# Substitutions in a minibinder against a T9SS sorting domain protein

The target was a T9SS type A sorting domain-containing protein from Flavobacteriaceae, and the binder had 70 residues in three helices. All structures and outcomes were computed, with each change judged from a predicted interface rather than measured.

Target sequence: MKKNYLLTFIALLVMHLSIGQSDLYQDSPPDFIDADRFSVEAVSDSDPDQQKEIDGFKMYPNPVTNGLLTITSNRNLTKNIRIYNVLGKEVMRTTLTTTNTLNVSTLVPGVYLLKVTEANSQSIRKLVIK

Starting design: QPLSYIFTILYQQNGGKFTPAQRRQYLRFARRQMRRLEREMREQGPTEELELEYEQFRAAYEEVKAELQQ

Predicted complex (target, then binder):
Amino acid sequence: MKKNYLLTFIALLVMHLSIGQSDLYQDSPPDFIDADRFSVEAVSDSDPDQQKEIDGFKMYPNPVTNGLLTITSNRNLTKNIRIYNVLGKEVMRTTLTTTNTLNVSTLVPGVYLLKVTEANSQSIRKLVIK
Amino acid sequence: QPLSYIFTILYQQNGGKFTPAQRRQYLRFARRQMRRLEREMREQGPTEELELEYEQFRAAYEEVKAELQQ
């Protein structure tokens, strides 16, 4: 039901206008802290997993609507799959060996980060589940 | 790399926990994402994808905020 999210969205906006200065750890949202800038700095300094992109990597459908996600590549080798939520917690880990189809029906609808490793290559993609 | 990958790395480095400083950084990041999504919904109208992403960041924001208030 989309109606509940809309009401929550509107209520959150009203609360924002009413209490923008008062919460324990809440200041005005700063424009200077950005995930893109933060990501670049951390990736440049400390990410040991800078591997080249998986050749011919494809995943579909995205959004996933029937709980099944197809993941292919030009080499089509064994793929190690990890899926993370927006907090960075790992919510799924599995391996595709003989099939190209992953069942994600146990994940609630939402946006996820998908990391796929194949041989010495990796690909990272935004995964949307409806 | 996708926007949230850095927090995945930070989360793993701390054994699945943020430090207090990282929690504050995450709250700012999550608020920025919610504001971005609000703008996108104003400009192109709400979609199921945008609403789902917004709700995920809102829930994550509240979870991390609650940890700071302990």

On the binder's first helix, Tyr5 rested against target Leu113 and Ile124, Thr8 against Tyr84, and Tyr11 against Gly88 and Lys89. On the second, Tyr26 hydrogen-bonded to the backbone of target Val86 and Arg32 paired with Asp31. The third lay across target Val86, Leu87 and Pro109 to Val111, with its Glu49 and Glu53 forming salt bridges to Lys126.

## 1. Tyr54→Trp

For the Tyr54→Trp variant, we'd expect binding on par with the starting design's. Neither aromatic side chain, on the third helix, engaged the target consistently, so the starting design remained the running best.

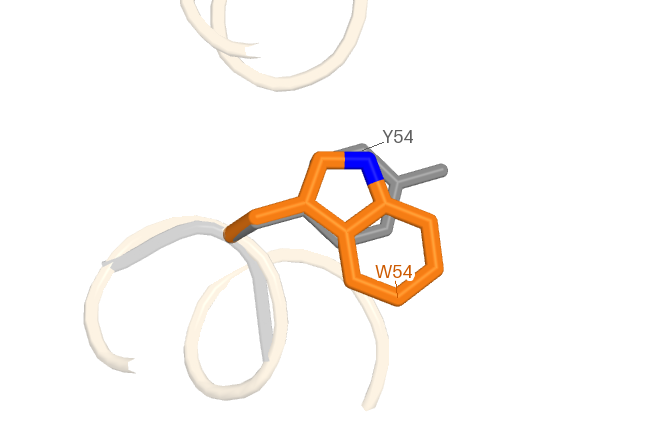
Tyr54→Trp in overlay, with the old side chain gray and the new orange; target residues, blue in these close-ups, are too distant to appear. In every panel, a dashed line is a polar contact in that particular model; the text goes by what most predictions agree on, which may be fewer bonds.

## 2. Ile9→Phe + Tyr11→Met + Phe57→Leu + Gln69→Val

Following these substitutions, predicted binding was greatly reduced, and the binder could not be placed reliably. Tyr11 had covered target Gly88 and Lys89, and Phe57 had met Val86, while Ile9 and Gln69 had no lasting contacts. Losing the aromatic rings may have mattered, but no substitution was tested alone.

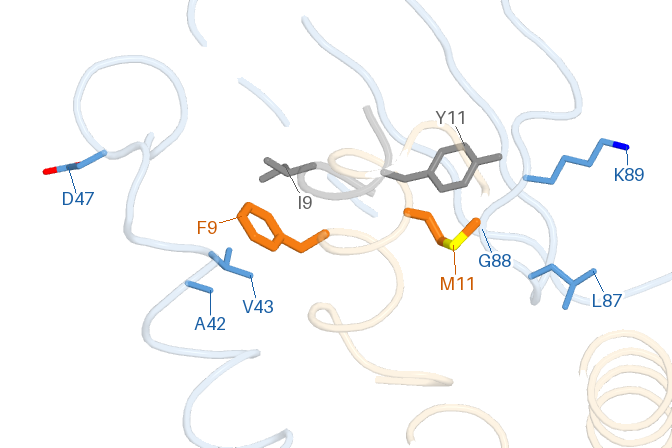
Tyr11→Met and Ile9→Phe, with target residues including Leu87, Gly88 and Lys89.

## 3. Gln1→Met

The Gln1→Met variant should bind about as well as the running best. The terminal glutamine grazed target Ile124, and methionine grazed both Ile124 and Val40, probably too lightly to matter. It was not kept.

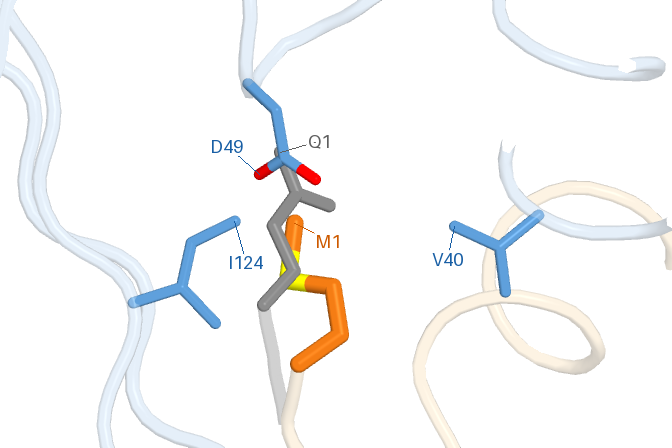
Gln1→Met in overlay, with target Val40, Asp49 and Ile124.

## 4. Arg58→Asn

Arg58→Asn was predicted to be neutral and was set aside. Neither residue at this third-helix position held on to the target. As the binder resettled, its Phe18 gained contact with target Leu87 and its Glu48 left Lys130.

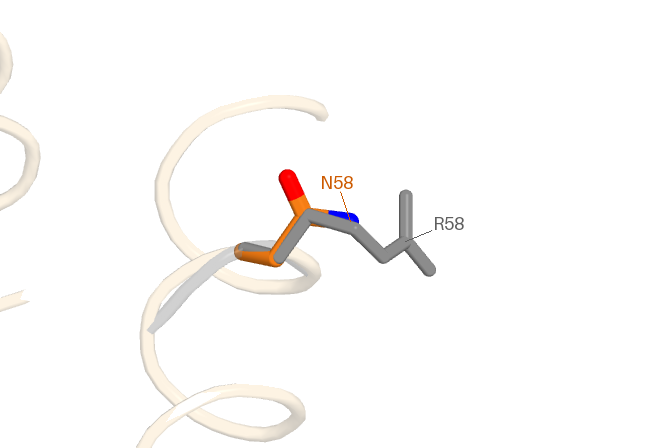
Arg58→Asn in overlay, with no target residue near enough to draw.

## 5. Leu52→Gln

The binder bearing Leu52→Gln performed like the running best in the prediction and was not adopted. Leucine, on the third helix, had leaned against target Pro109, whereas glutamine hydrogen-bonded to that residue's backbone. Binder Glu49 also paired with target Lys130 as Glu48 withdrew. The polar gains apparently balanced the lost packing.

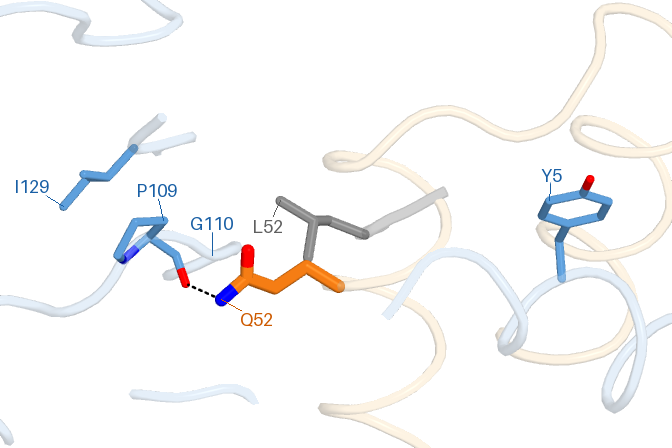
Leu52→Gln with target Tyr5, Pro109, Gly110 and Ile129.

## 6. Phe18→Leu

Predicted affinity after Phe18→Leu stood above that of the running best, and the substitution was carried forward. The loop phenylalanine had only brushed target Leu87, and leucine made no lasting contact. Binder Tyr11 now reached Leu87, while Glu48 left target Lys130. The benefit may have come indirectly, from reseating the first helix.

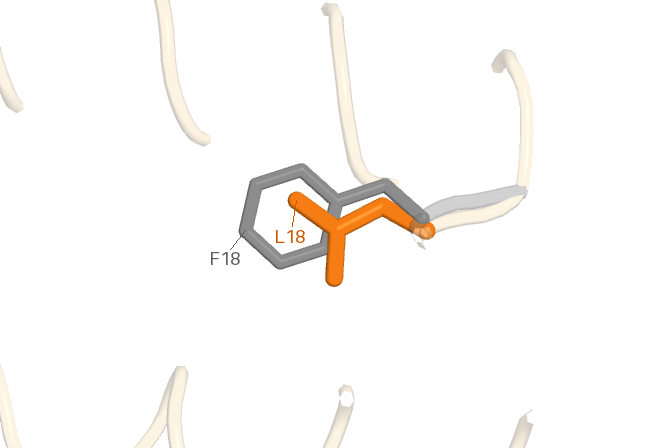
Phe18→Leu in overlay, with no target residue close enough to show.

## 7. Phe7→Ile + Gln13→Glu + Arg28→Leu + Glu49→Arg

For this variant, we'd expect far weaker binding than the running best's, and no dependable placement emerged. Phe7 had skimmed target Leu87 and Gly88, Glu49 had lain against Val128, and Gln13 and Arg28 had no regular partners. Arginine at 49 could be repelled by target Lys126 and Lys130, though the cause was not isolated.

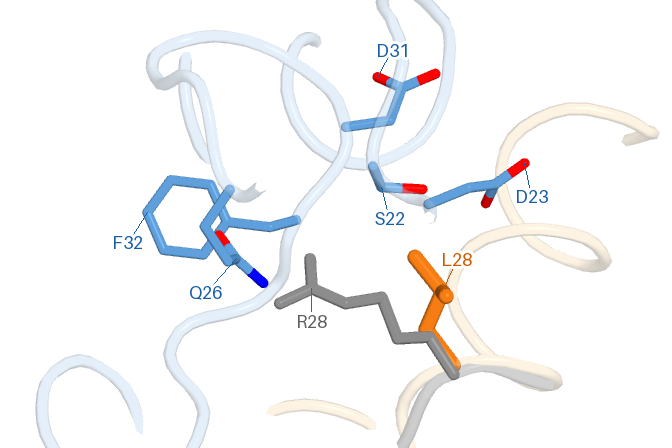
Arg28→Leu overlaid on the earlier design's pose, with target residues including Asp23, Asp31 and Phe32.

## 8. Glu63→Arg

Following Glu63→Arg, modelled binding was reduced. This third-helix glutamate had formed a salt bridge with target Lys89, whereas arginine lay against Leu87. Reversing the charge probably cost more than was recovered there or by a new contact between binder Leu10 and target Phe38.

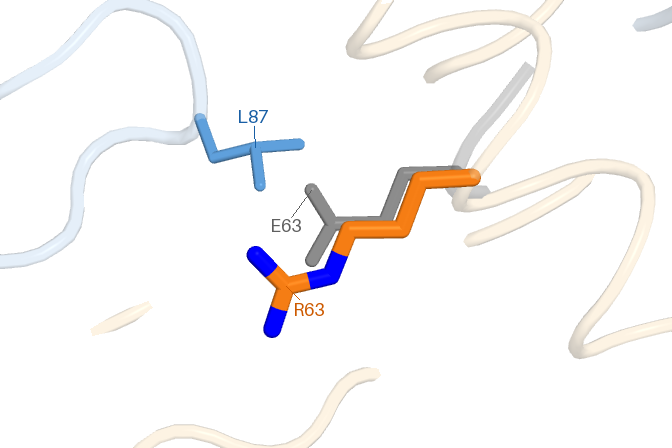
Glu63→Arg in overlay, with target Leu87.

## 9. Gln25→Leu

The Gln25→Leu variant should bind about as tightly as the running best, which stayed in place. Neither side chain on the second helix consistently reached the target. Binder Gln1 settled against target Ile124 and Leu52 against Gly110, without evident benefit.

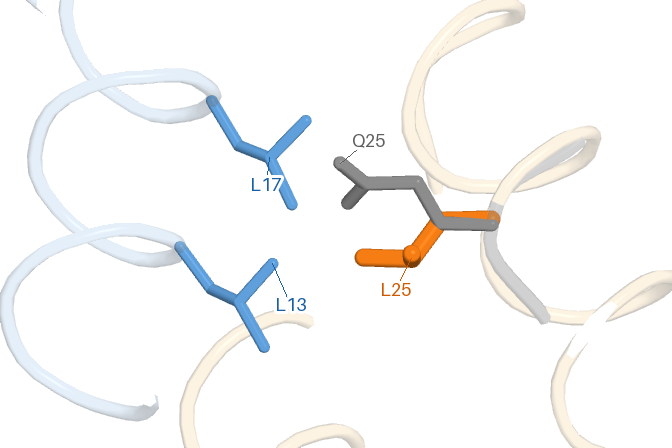
Gln25→Leu in overlay, with target Leu13 and Leu17.

## 10. Thr8→Tyr

Introduced into this binder, Thr8→Tyr was a predicted setback. Threonine had fitted against target Tyr84 and Gly88. Tyrosine only grazed Tyr84, and binder Tyr11 lost Leu87, suggesting that the ring was too bulky for the first helix to sit as before.

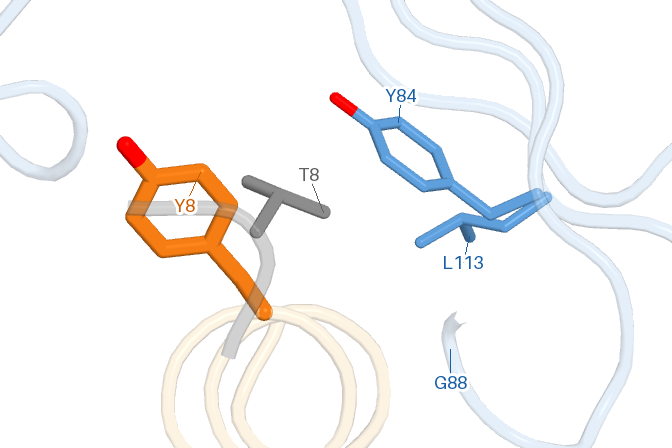
Thr8→Tyr with target Tyr84, Gly88 and Leu113.

## 11. Pro2→Ala + Thr8→Phe + Ala21→Glu + Phe57→Tyr

The binder bearing these substitutions underperformed the running best in the model. Ala2 gave up proline's contacts with target Leu113 and Ile124. Phe8 reached Tyr84, Leu113 and Lys115 but left Gly88, and binder Tyr11 again lost Leu87. Tyr57 retained target Val86, and position 21 stayed out of contact. This fitted a size limit at position 8, although losing Pro2 could also explain it.

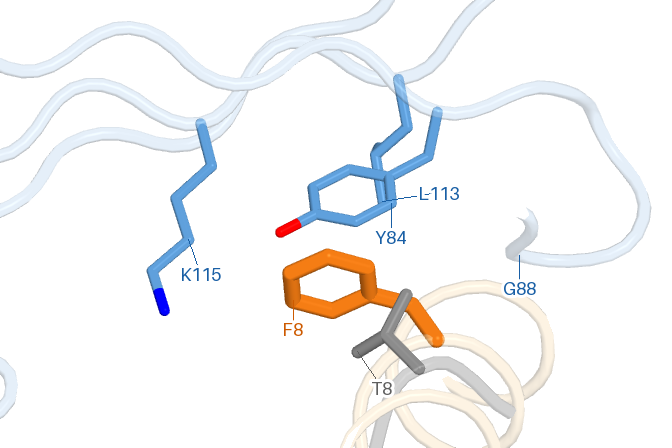
Thr8→Phe in overlay, with target Tyr84, Gly88, Leu113 and Lys115.

## 12. Ser4→Glu

Predicted affinity after Ser4→Glu fell below that of the running best. Serine, just before the first helix, had lightly touched target Val86 and Leu113, and glutamate kept neither contact. Binder Tyr5 also lost target Ile124, though Glu48 regained Lys130. A carboxylate probably suited this hydrophobic patch poorly.

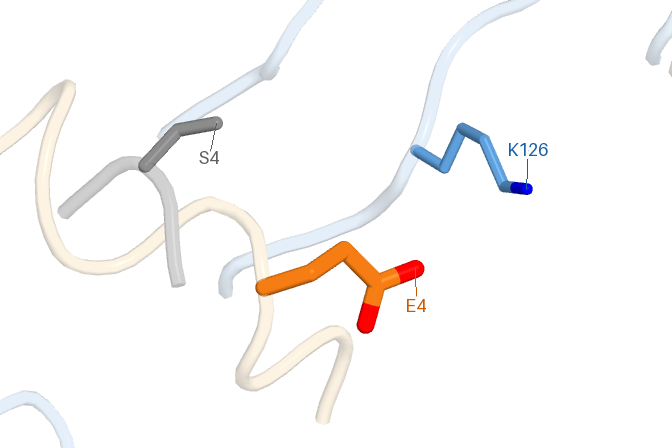
Ser4→Glu in overlay, with target Lys126.

## 13. Leu10→Phe

For the Leu10→Phe variant, we'd expect stronger binding, and it became the running best. Neither residue had a persistent target contact, but binder Thr8 gained a hydrogen bond to the backbone of target Gly88. The ring may have helped by adjusting how the first helix sat.

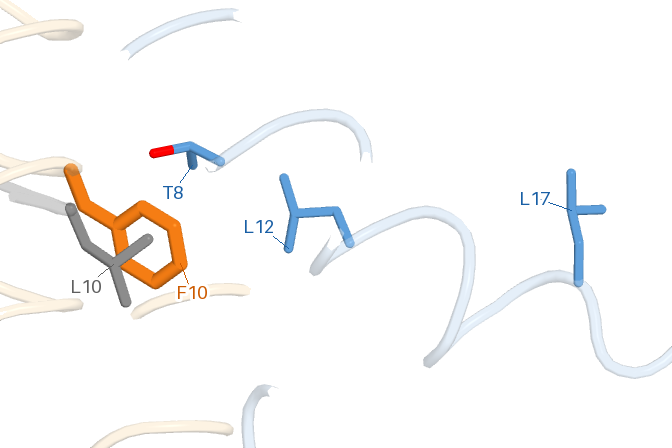
Leu10→Phe with target Thr8, Leu12 and Leu17.

## 14. Leu3→Pro + Gln13→Ala + Phe29→Met + Glu49→Tyr

Following these substitutions, predicted binding dropped sharply and the binder docked differently. Pro3 lost leucine's contact with target Arg37, Met29 lost a glancing one with Asp36, and position 13 remained uninvolved. Tyr49 kept target Val128, added Val111 and hydrogen-bonded to Lys126. These local gains did not rescue the set, and no single cause could be assigned.

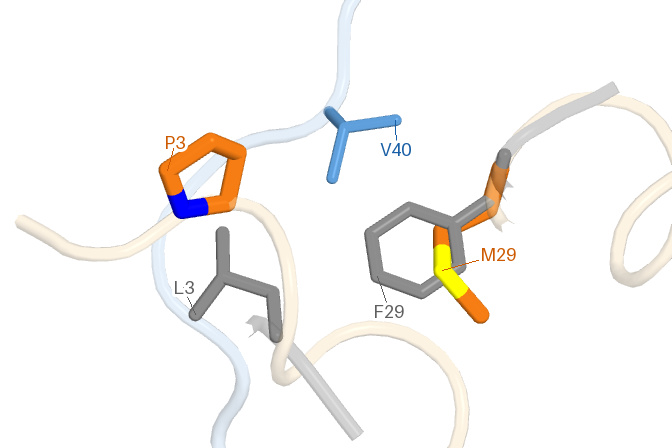
Leu3→Pro and Phe29→Met in overlay, with target Val40.

## 15. Ser4→Met

The Ser4→Met variant should bind about as well as the running best, and it was not retained. Methionine turned serine's faint contacts with target Val86 and Leu113 into firmer packing, but binder Thr8 lost its hydrogen bond to Gly88. Unlike glutamate, a long nonpolar side chain seemed tolerable here.

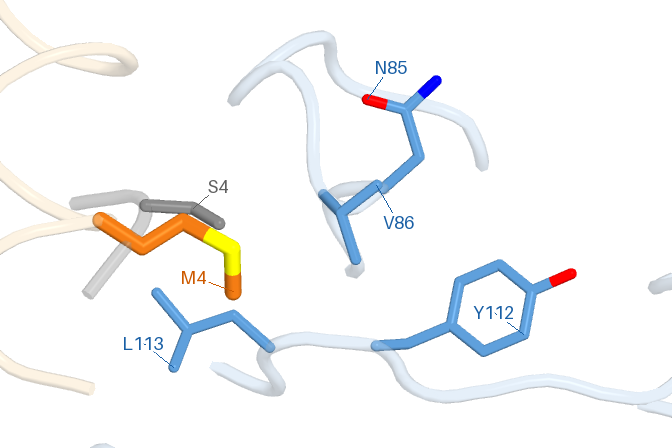
Ser4→Met in overlay, with target Asn85, Val86, Tyr112 and Leu113.

## 16. Phe7→Ala + Tyr11→Leu + Tyr26→His + Arg32→Trp

Together, these substitutions were a severe predicted setback, leaving no trustworthy pose. Phe7 had brushed target Leu87, Tyr11 had covered Gly88 and Lys89, and Arg32 had paired with Asp36. Tyr26 had lain against Val86 and Leu87 and hydrogen-bonded to the Val86 backbone. Disturbing so much around one target loop plausibly undid the interface, but the individual effects were inseparable.

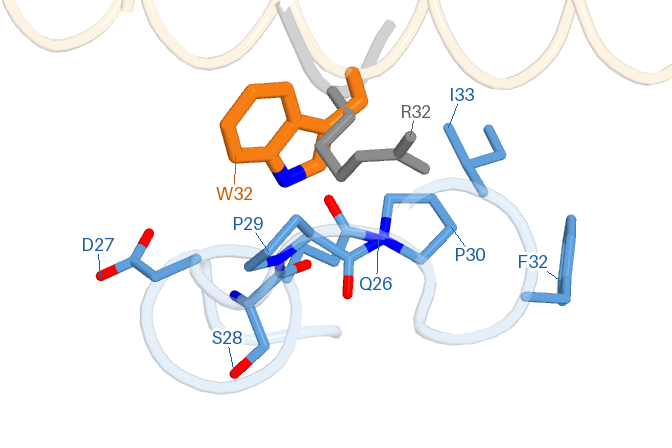
Arg32→Trp with target residues including Asp27, Pro30, Phe32 and Ile33.

## 17. Thr8→Val + Tyr11→Arg + Gln25→Ala + Phe29→Tyr

The binder bearing these substitutions outperformed the running best in the prediction, and all were kept. Val8, similar in size to threonine, stayed against target Tyr84 and Gly88 without the hydrogen bond. Arg11 preserved the Gly88 and Lys89 contacts and hydrogen-bonded to the Leu87 backbone, despite lying near Lys89's positive charge.

On the second helix, position 25 moved from target Phe32 to Ile33, and position 29 from grazing Asp36 to grazing Ala35. Binder Leu3 gained target Lys126 while Tyr5 lost Leu113. No substitution could be credited individually.

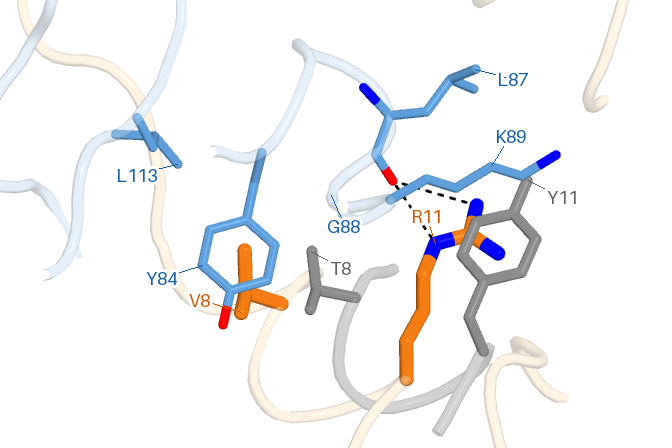
Tyr11→Arg and Thr8→Val with target Tyr84, Leu87, Gly88, Lys89 and Leu113.

## The final design and what the target favors

The best design overall combined Phe18→Leu and Leu10→Phe with Thr8→Val + Tyr11→Arg + Gln25→Ala + Phe29→Tyr. Its interface was confidently modelled, and its predicted binding was far better than the starting design's.

Final design: QPLSYIFVIFRQQNGGKLTPAQRRAYLRYARRQMRRLEREMREQGPTEELELEYEQFRAAYEEVKAELQQ

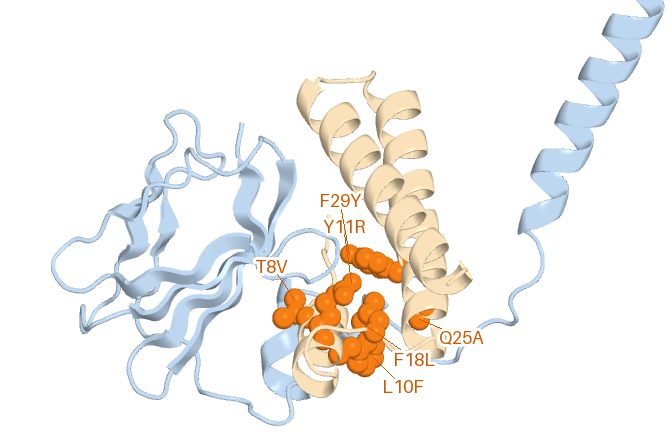
The final complex, with the target pale blue, the binder pale orange and side chains that differ from the start as orange spheres.

The predictions favored a binder that enclosed target Tyr84 to Lys89 with nonpolar packing and hydrogen bonds. Binder Tyr26 and Arg11 bonded to the backbones of target Val86 and Leu87, and Gln12 bonded to Tyr84. Binder Phe57 and Ala60 supplied hydrophobic cover for Val86 and Leu87, while Gln56 bonded to the backbone of target Val111. Near the binder's N-terminus, Leu3 and Tyr5 made backbone hydrogen bonds with target Val40 and Phe38. Most of these roles rested on the modelled structure alone.

Single substitutions gave firmer guidance. The predictions favored a compact residue at binder position 8, an acidic one at 63 opposite target Lys89, and an uncharged one at 4, while 52 accepted leucine or glutamine. Phe10 and Leu18 were preferred, apparently for indirect reasons. The changes to avoid were a large ring at 8, glutamate at 4, arginine at 63 and, more tentatively, stripping several aromatic contacts from around target Val86 to Lys89 at once.